The target is a polymerase nucleotidyl transferase domain-containing protein from Pseudomonadota, possibly just one domain of it. The site is a largely helical surface bordered by a strand and loops, and the binder is an antibody Fv.

Target sequence: MKPSVALAANREAIRRVVESHRARNARVFGSVIHGDDTEDSDLDILIDPTPETTLFDIGAIRHELLQLLGVPVDVLTPKALPEKFRATILAEAVPV

Starting design: VH: QVELVQSGAEVKKPGESLKISCKGSGLGFLNYLLGWVRQAPGKGLEWMGIIDFALSEARYSPSFQGQVTISADKSISTAYLQWSSLKASDTAMYYCATIGGSSLGDVYWGQGTLVTVSS VL: DIALTQPASVSGSPGQSITISCTGTSSDIGGRDKVSWYQQHPGKAPKLMIYDVSKRPSGVSNRFSGSKSGNTASLTISGLQAEDEADYYCSSIDFSLEQMVFGGGTKLTVL

Backbone model:
Amino acid sequence: MKPSVALAANREAIRRVVESHRARNARVFGSVIHGDDTEDSDLDILIDPTPETTLFDIGAIRHELLQLLGVPVDVLTPKALPEKFRATILAEAVPV
Amino acid sequence: QVELVQSGAEVKKPGESLKISCKGSGLGFLNYLLGWVRQAPGKGLEWMGIIDFALSEARYSPSFQGQVTISADKSISTAYLQWSSLKASDTAMYYCATIGGSSLGDVYWGQGTLVTVSS
Amino acid sequence: DIALTQPASVSGSPGQSITISCTGTSSDIGGRDKVSWYQQHPGKAPKLMIYDVSKRPSGVSNRFSGSKSGNTASLTISGLQAEDEADYYCSSIDFSLEQMVFGGGTKLTVL
Repeated sequence: MKPSVALAANREAIRRVVESHRARNARVFGSVIHGDDTEDSDLDILIDPTPETTLFDIGAIRHELLQLLGVPVDVLTPKALPEKFRATILAEAVPV
Repeated sequence: QVELVQSGAEVKKPGESLKISCKGSGLGFLNYLLGWVRQAPGKGLEWMGIIDFALSEARYSPSFQGQVTISADKSISTAYLQWSSLKASDTAMYYCATIGGSSLGDVYWGQGTLVTVSS
Repeated sequence: DIALTQPASVSGSPGQSITISCTGTSSDIGGRDKVSWYQQHPGKAPKLMIYDVSKRPSGVSNRFSGSKSGNTASLTISGLQAEDEADYYCSSIDFSLEQMVFGGGTKLTVL
């Protein structure tokens, strides 16, 4: 299954998983928004943590989305984005 | 279905450096958090710290902050635990373990690396 | 830093039931349903017996059950068998310290 298909079928569920783990503003970036994802692509999700968000929360989001969607999911924060591409990715990311 | 293989046993002297490894395999391994646990001879389990492969971020238990370095090379699915200067009190079994985050049911343990530090 | 309190030892006879307690705080056991129990035989790595308070991994006997009330979690082993003799550790996540925490361990002897 392509990540774009999994995303389209599960938008609300993805938002709920993110919000249930003390994060917000779930967005998609990468191949899905450029329209060139394949069945081998990851679903790239960007989230905004709160000051209380822990690595256990972010790990839980990542793990639950993998189980929910059945496709590989990469969950990143703005700080974790490569500096060279951070501004571009933030500008292009599309809300879940 | 995740498997963790740790590097072999080490015998060292106080003051020497050491880096031990934990290599993972299996679907979704890089999605797990990877933690390190110490067990001194005849003692209980002690949490040392954790690393997130995707974020390249580590967190340490207060008892181990500044005492060890946790790092990873996600291109070879490997996490590391490193000492710059070993002490005799570092003699212990060291385990790596995956943490799923949402459920503690997806915790997989490595086989352990015995580190012996003696004069 | 032992964050969770367990009795040092418990014992029982074959066929009996025993319960091991694990007491923490509102920042770990009391705060979320992230409690695990590990069994460790001498010379072996720990084995997960119970997770998320009361769930059993595939392949773990239903003689093992878990529960929680307030800041105290419990592991109950029914129908004790000789092979149950081992050390048992509880574990949780302390969200204020952003770490996993372990109990000091309980040695179970089957008489």

On the target, the helical stretch from Leu55 to Leu66 offers both hydrophobic and charged side chains, and the strand runs from Val73 to Leu76. Numbering is sequential along each chain and follows no antibody scheme. Every structure and binding outcome here comes from computation, not experiment. Each round is compared with the baseline, the best design so far.

What does VH G28L do in CDR-H1?

Prediction: It is expected to enhance affinity. Glycine has no steady contact with the target, whereas leucine reaches target Leu66. Pairing two aliphatic side chains probably buries extra hydrophobic surface. G28L joins the baseline.

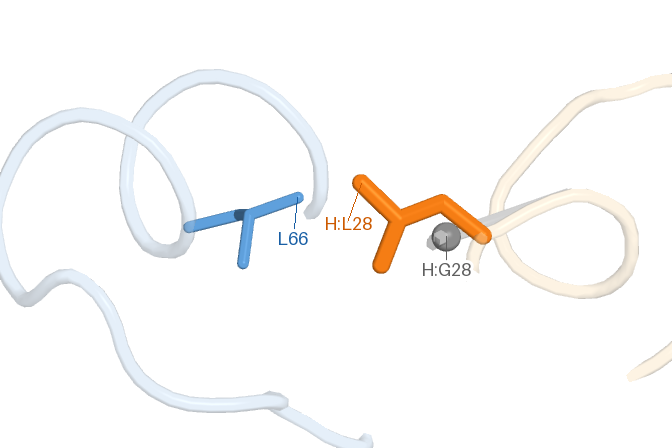
VH G28L beside target Leu66, with the old side chain in gray, the new in orange and the target in blue. Here and below, any dashes link polar atoms that lie close in one sampled model; the text follows the consensus of the predictions, so the two can differ.

How does VH A54L fare in CDR-H2?

Prediction: The score is essentially unchanged. Alanine only grazes target Arg62, Asp74, Val75 and Leu76, while leucine rests against Arg62 and Asp74. However, VH Asn31 loses its packing with target Arg62, as does VL Phe95 with target Phe56, which may cancel the gain. The baseline stays.

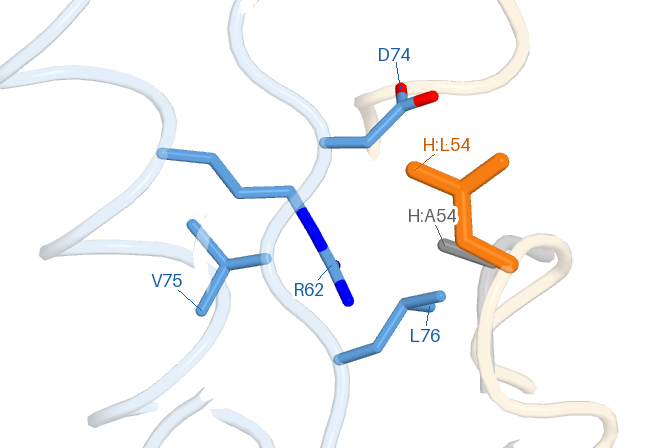
VH A54L with target Arg62, Asp74, Val75 and Leu76.

What about VL Q99V in CDR-L3?

Prediction: Modelled affinity holds steady. Both side chains merely brush target Phe56, so their chemistry probably matters little. Elsewhere, VH Ser102 trades contacts with target Ala60 and Glu64 for a backbone hydrogen bond to Phe56. The variant is set aside.

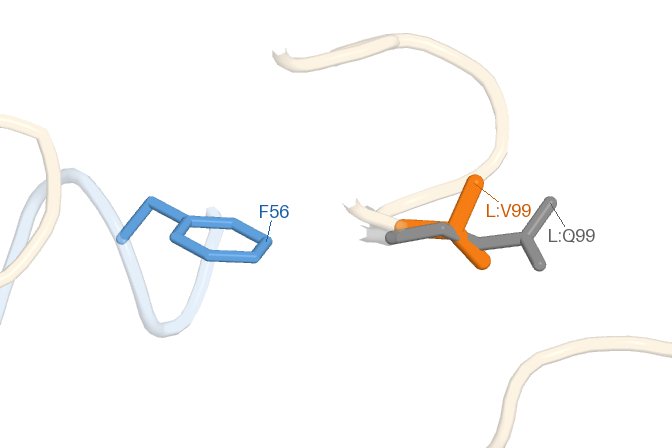
VL Q99V near target Phe56.

What happens with VH N31R + VL Q99V?

Prediction: The modelled interface improves. In CDR-H1, Asn31 lies against target Arg62 and hydrogen-bonds to the backbone of target Val73. Arginine instead forms salt bridges with target Asp42 and Asp74, its long, positive side chain suiting that acidic pair. VL Val99 still hardly meets target Phe56 and was neutral alone, so arginine is the likely source of the gain. Both replacements are carried forward.

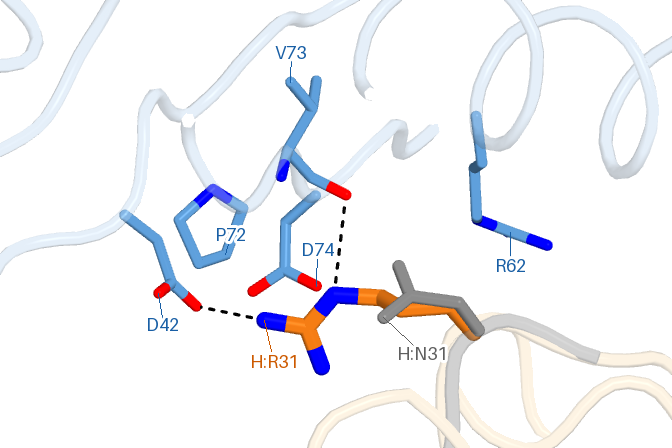
VH N31R with target Asp42, Arg62, Val73 and Asp74.

How does the interface respond to VH L33Y in CDR-H1?

Prediction: It is predicted to bind far worse, and the baseline keeps leucine. Leucine sits against target Leu55 and Phe56. Tyrosine retains both, adds target Gly59, and hydrogen-bonds to the backbone of Leu55 and Gly59. Yet VH Ile50 and Glu57 lose target Leu55, and VH Leu55 loses target Leu76, suggesting that the larger ring displaces CDR-H2.

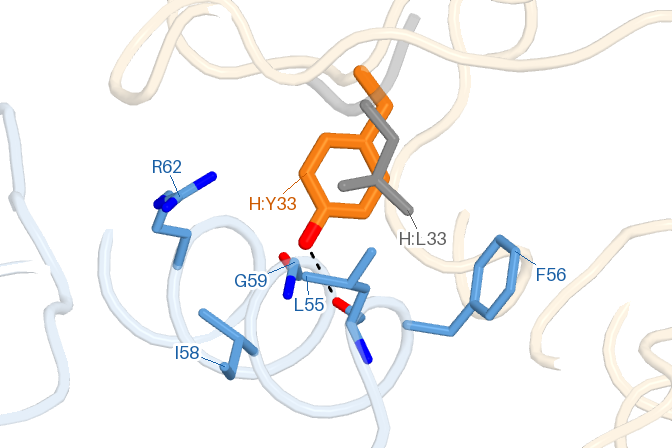
VH L33Y among target Leu55, Phe56 and Gly59.

Does VL M100L in CDR-L3 make a difference?

Prediction: The two designs are level by the score. Methionine and leucine both contact target Phe56, and either seems to give the ring an adequate hydrophobic partner. VH Tyr32 loses touch with target His63 at no evident cost. Methionine stays.

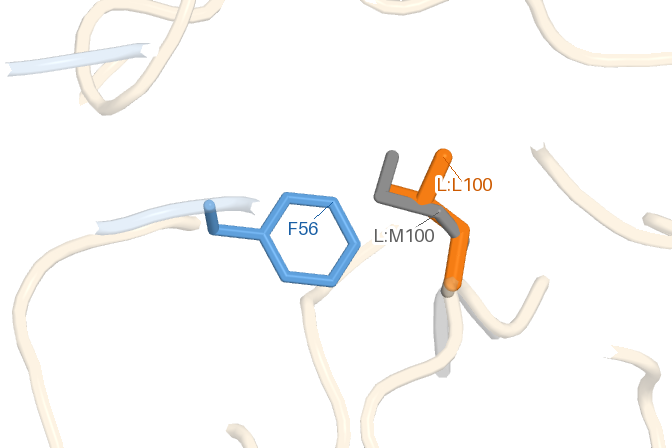
VL M100L beside target Phe56.

What follows from VL F95Y in the same loop?

Prediction: Expected affinity hardly moves. Phenylalanine skims target Thr54 and Phe56, and tyrosine skims only Thr54. The added hydroxyl finds no hydrogen-bond partner on the target, and the baseline is unchanged.

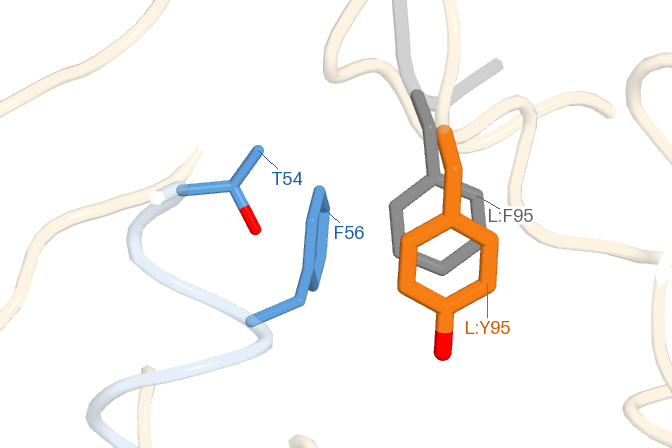
VL F95Y near target Thr54 and Phe56.

What is the effect of VH L55N + VH G101A?

Prediction: Predicted affinity decreases. In CDR-H2, Leu55 nestles against target Ile58, Leu76 and Ala80. Asparagine gives up Ile58 but hydrogen-bonds to the backbone of target Val75 and Thr77. In CDR-H3, alanine presses against target Phe56, Gly59 and Ala60, which glycine only grazed, while VL Glu98 loses its contact with Phe56. Either lost hydrophobic burial or crowding could be responsible, and neither replacement is kept.

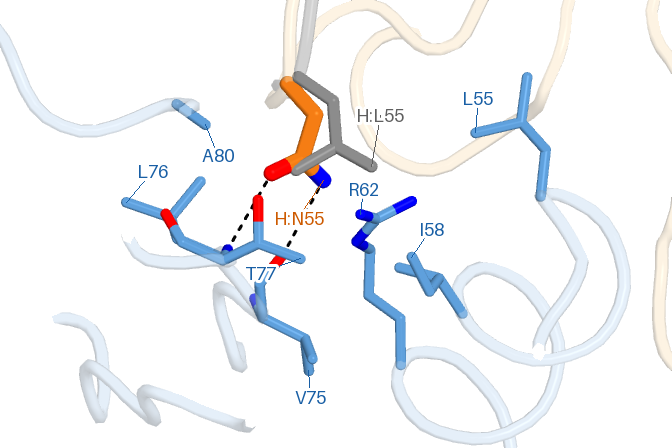
VH L55N with target Ile58, Val75, Leu76, Thr77 and Ala80.

Where does VH L28Y leave the design?

Prediction: It is predicted to bind about as well as the baseline. Tyrosine preserves the contact with target Leu66 and adds target Pro72, while VH Ser102 gains a backbone hydrogen bond to target Phe56. Covering Leu66 may be what counts here, and either side chain does so. Leucine remains.

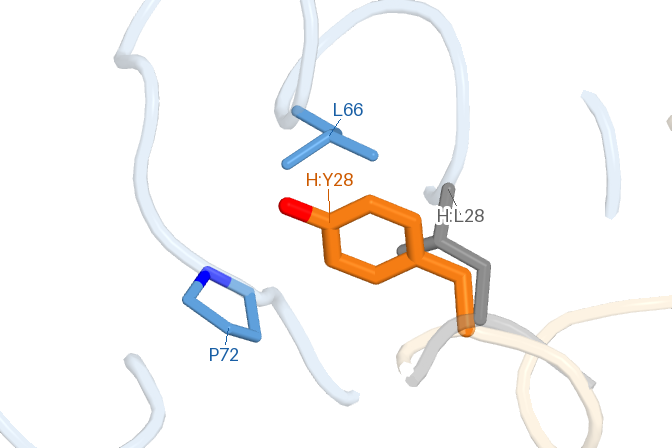
VH L28Y beside target Leu66 and Pro72.

How does VH L55F compare?

Prediction: It is far inferior by the score and is dropped. Phenylalanine keeps leucine's contacts with target Ile58, Leu76 and Ala80 and adds Thr77, but VH Glu57 comes away from target Leu55. The contacts alone do not explain so large a loss, though the rigid ring may fit this patch poorly.

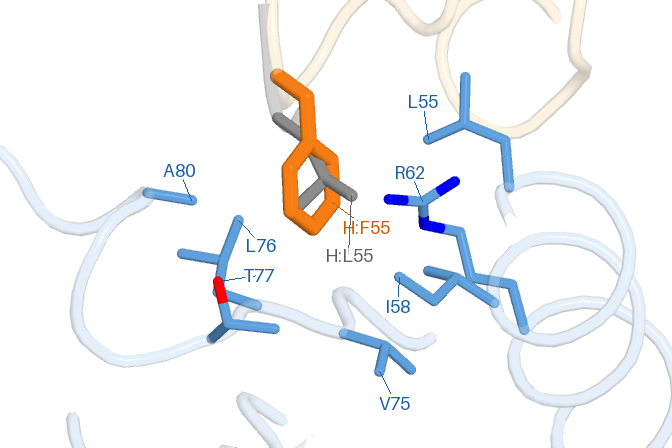
VH L55F among target Ile58, Leu76, Thr77 and Ala80.

What does VH L55R do at that position?

Prediction: The modelled interface deteriorates sharply. Arginine makes only glancing contact with the patch that leucine covered, and a charged group is probably ill suited to that nonpolar surface. VH Glu57 also loses target Leu55, and VL Glu98 loses target Phe56. Leucine is retained.

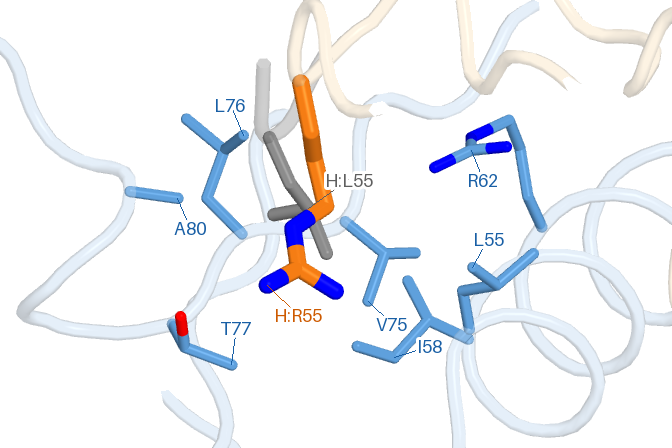
VH L55R with target Leu55, Ile58, Leu76 and Ala80.

How does VH A54L fare on the current baseline?

Prediction: It is predicted to bind better. As before, leucine turns alanine's light touch into firm contact with target Arg62 and Asp74, but now nothing is lost elsewhere. The baseline has since acquired VH Arg31 and VL Val99. Because Arg31 engages the same two target residues, it plausibly accounts for the different result. A54L is carried forward.

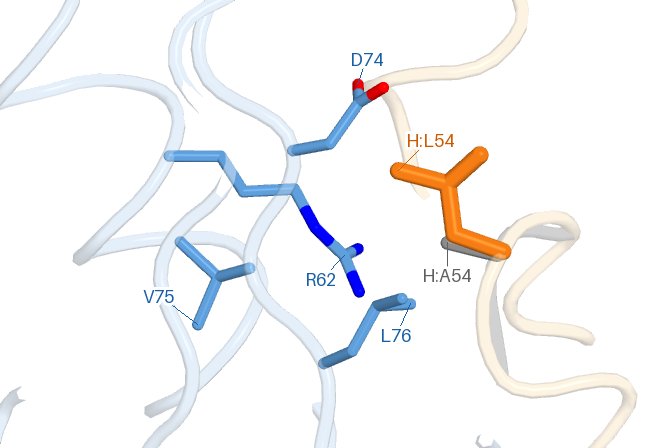
VH A54L beside target Arg62, Asp74, Val75 and Leu76.

What comes of VH R31Y + VL I93E?

Prediction: The pair is expected to reduce affinity and is not kept. Tyrosine contacts target Arg62, Pro72 and Val73, but offers only a hydrogen bond to Asp42 in place of arginine's salt bridges. In CDR-L3, glutamate still meets target Phe56, putting a charge where isoleucine was nonpolar, and VL Glu98 loses that ring. Either replacement could carry the cost.

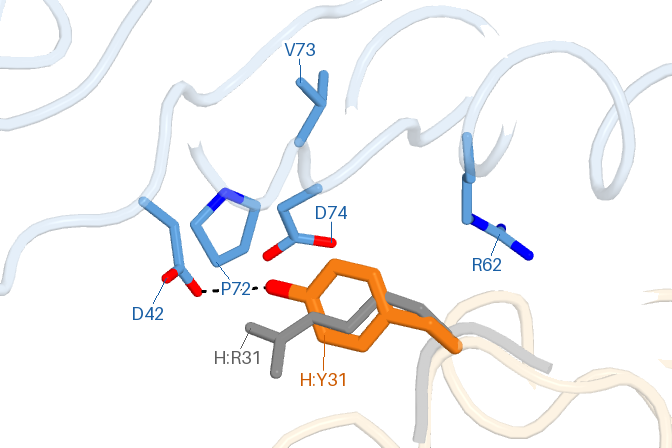
VH R31Y with target Asp42, Arg62, Pro72, Val73 and Asp74.

What if VH R31N restores the starting residue?

Prediction: The variant is inferior by the score. Asparagine stays against target Arg62 but forms no salt bridges with target Asp42 and Asp74. With no other replacement involved, this supports charge pairing as arginine's contribution. Arginine stays.

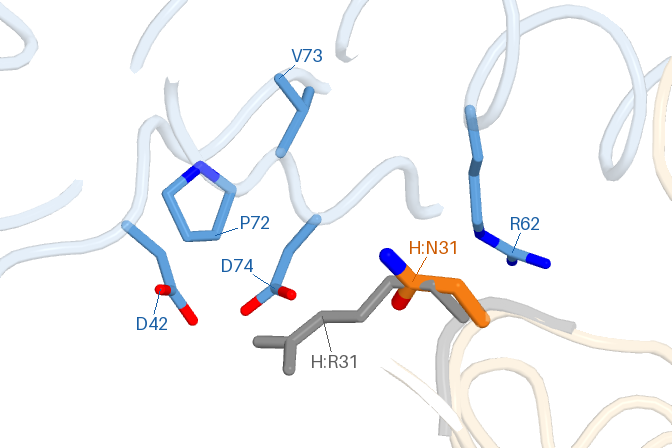
VH R31N near target Asp42, Arg62 and Asp74.

What does VH R59L change in CDR-H2?

Prediction: Predicted affinity decreases, so the baseline stands. Arginine and leucine both lie against target Leu55, and the contacts do not explain the difference.

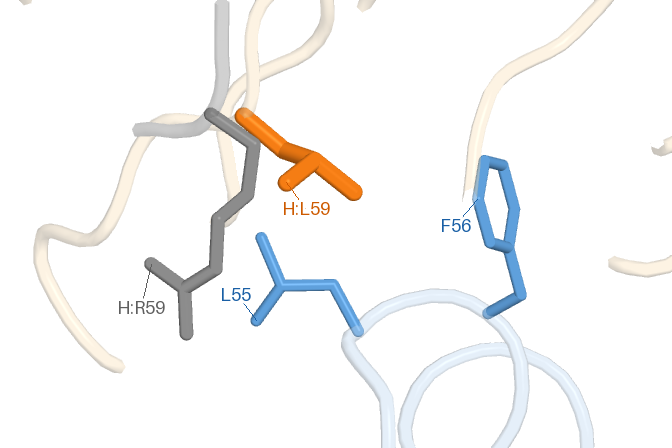
VH R59L beside target Leu55 and Phe56.

How does VH E57V + VL I93Y perform?

Prediction: It is predicted to bind much worse. Valine in CDR-H2 keeps glutamate's contact with target Leu55, while tyrosine reaches target Thr54 as well as Phe56. Meanwhile, VL Glu98 loses both its hydrogen bond to the target Leu55 backbone and its contact with Phe56. The bulky tyrosine may push it aside, although the two effects cannot be separated. Neither replacement is adopted.

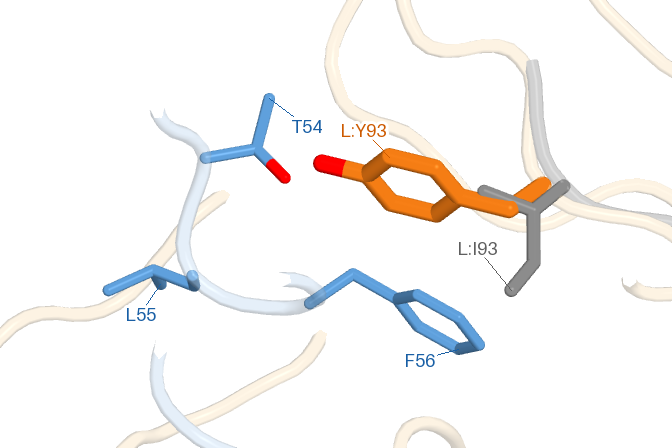
VL I93Y with target Thr54, Leu55 and Phe56.

What is the result of VH L33D + VL V99M?

Prediction: The modelled interface deteriorates greatly, and the baseline is kept. Aspartate gains a salt bridge with target Arg62 but abandons target Leu55 and Phe56. New contacts from VH Trp47 to target Phe56, and from VH Leu104 to target His63 and Gln67, do not compensate. Methionine, like valine, scarcely reaches Phe56, so losing the leucine is the likelier cause, though it is not tested alone.

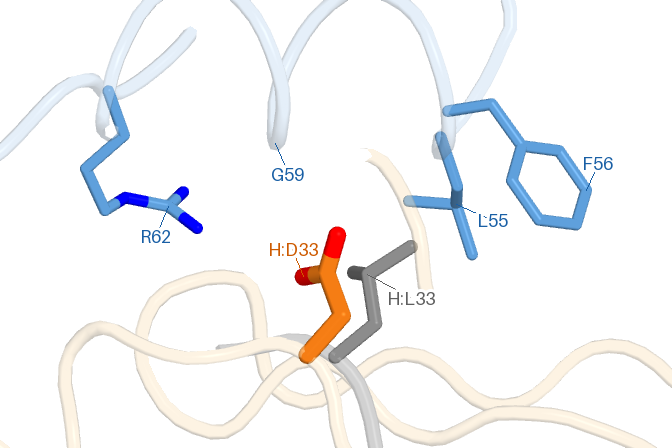
VH L33D among target Leu55, Phe56, Gly59 and Arg62.

The best design overall is VH G28L + VH N31R + VH A54L + VL Q99V. It is predicted to bind far better than the start, and its interface is modelled with confidence.

Final design: VH: QVELVQSGAEVKKPGESLKISCKGSGLLFLRYLLGWVRQAPGKGLEWMGIIDFLLSEARYSPSFQGQVTISADKSISTAYLQWSSLKASDTAMYYCATIGGSSLGDVYWGQGTLVTVSS VL: DIALTQPASVSGSPGQSITISCTGTSSDIGGRDKVSWYQQHPGKAPKLMIYDVSKRPSGVSNRFSGSKSGNTASLTISGLQAEDEADYYCSSIDFSLEVMVFGGGTKLTVL

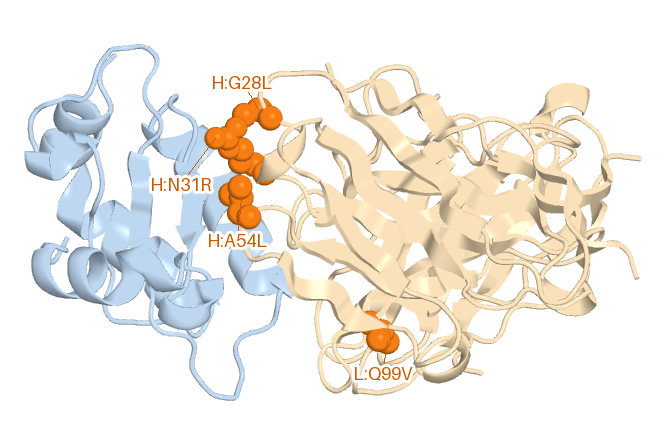
The final complex, with the target in pale blue, the binder in pale orange and side chains that differ from the start as orange spheres.

The predictions favor a binder that surrounds target Leu55 and Phe56 with medium-sized hydrophobic side chains: VH Leu33, VH Ile50, VL Ile93, and methionine or leucine at VL 100. VH Glu57, VH Arg59 and VL Glu98 complete that enclosure, with Glu98 hydrogen-bonding to the target backbone. Leucine is also favored at VH 55, facing target Ile58, Leu76 and Ala80, while leucine or tyrosine at VH 28 covers target Leu66.

The charged parts of the site are met by opposite charges. VH Arg31 pairs with target Asp42 and Asp74, VH Asp52 with target Arg62, and VL Arg32 with target Asp57, though only the first of these is varied here. Leucine at VH 54 helps in the design that already carries Arg31.

The predictions argue against aromatic or charged side chains at VH 33 and VH 55, and against giving up arginine at VH 31 or VH 59. Charge or bulk at VL 93 is also suspect, on the evidence of paired replacements. Above all, they favor added contacts that leave the fit around target Leu55 and Phe56 intact.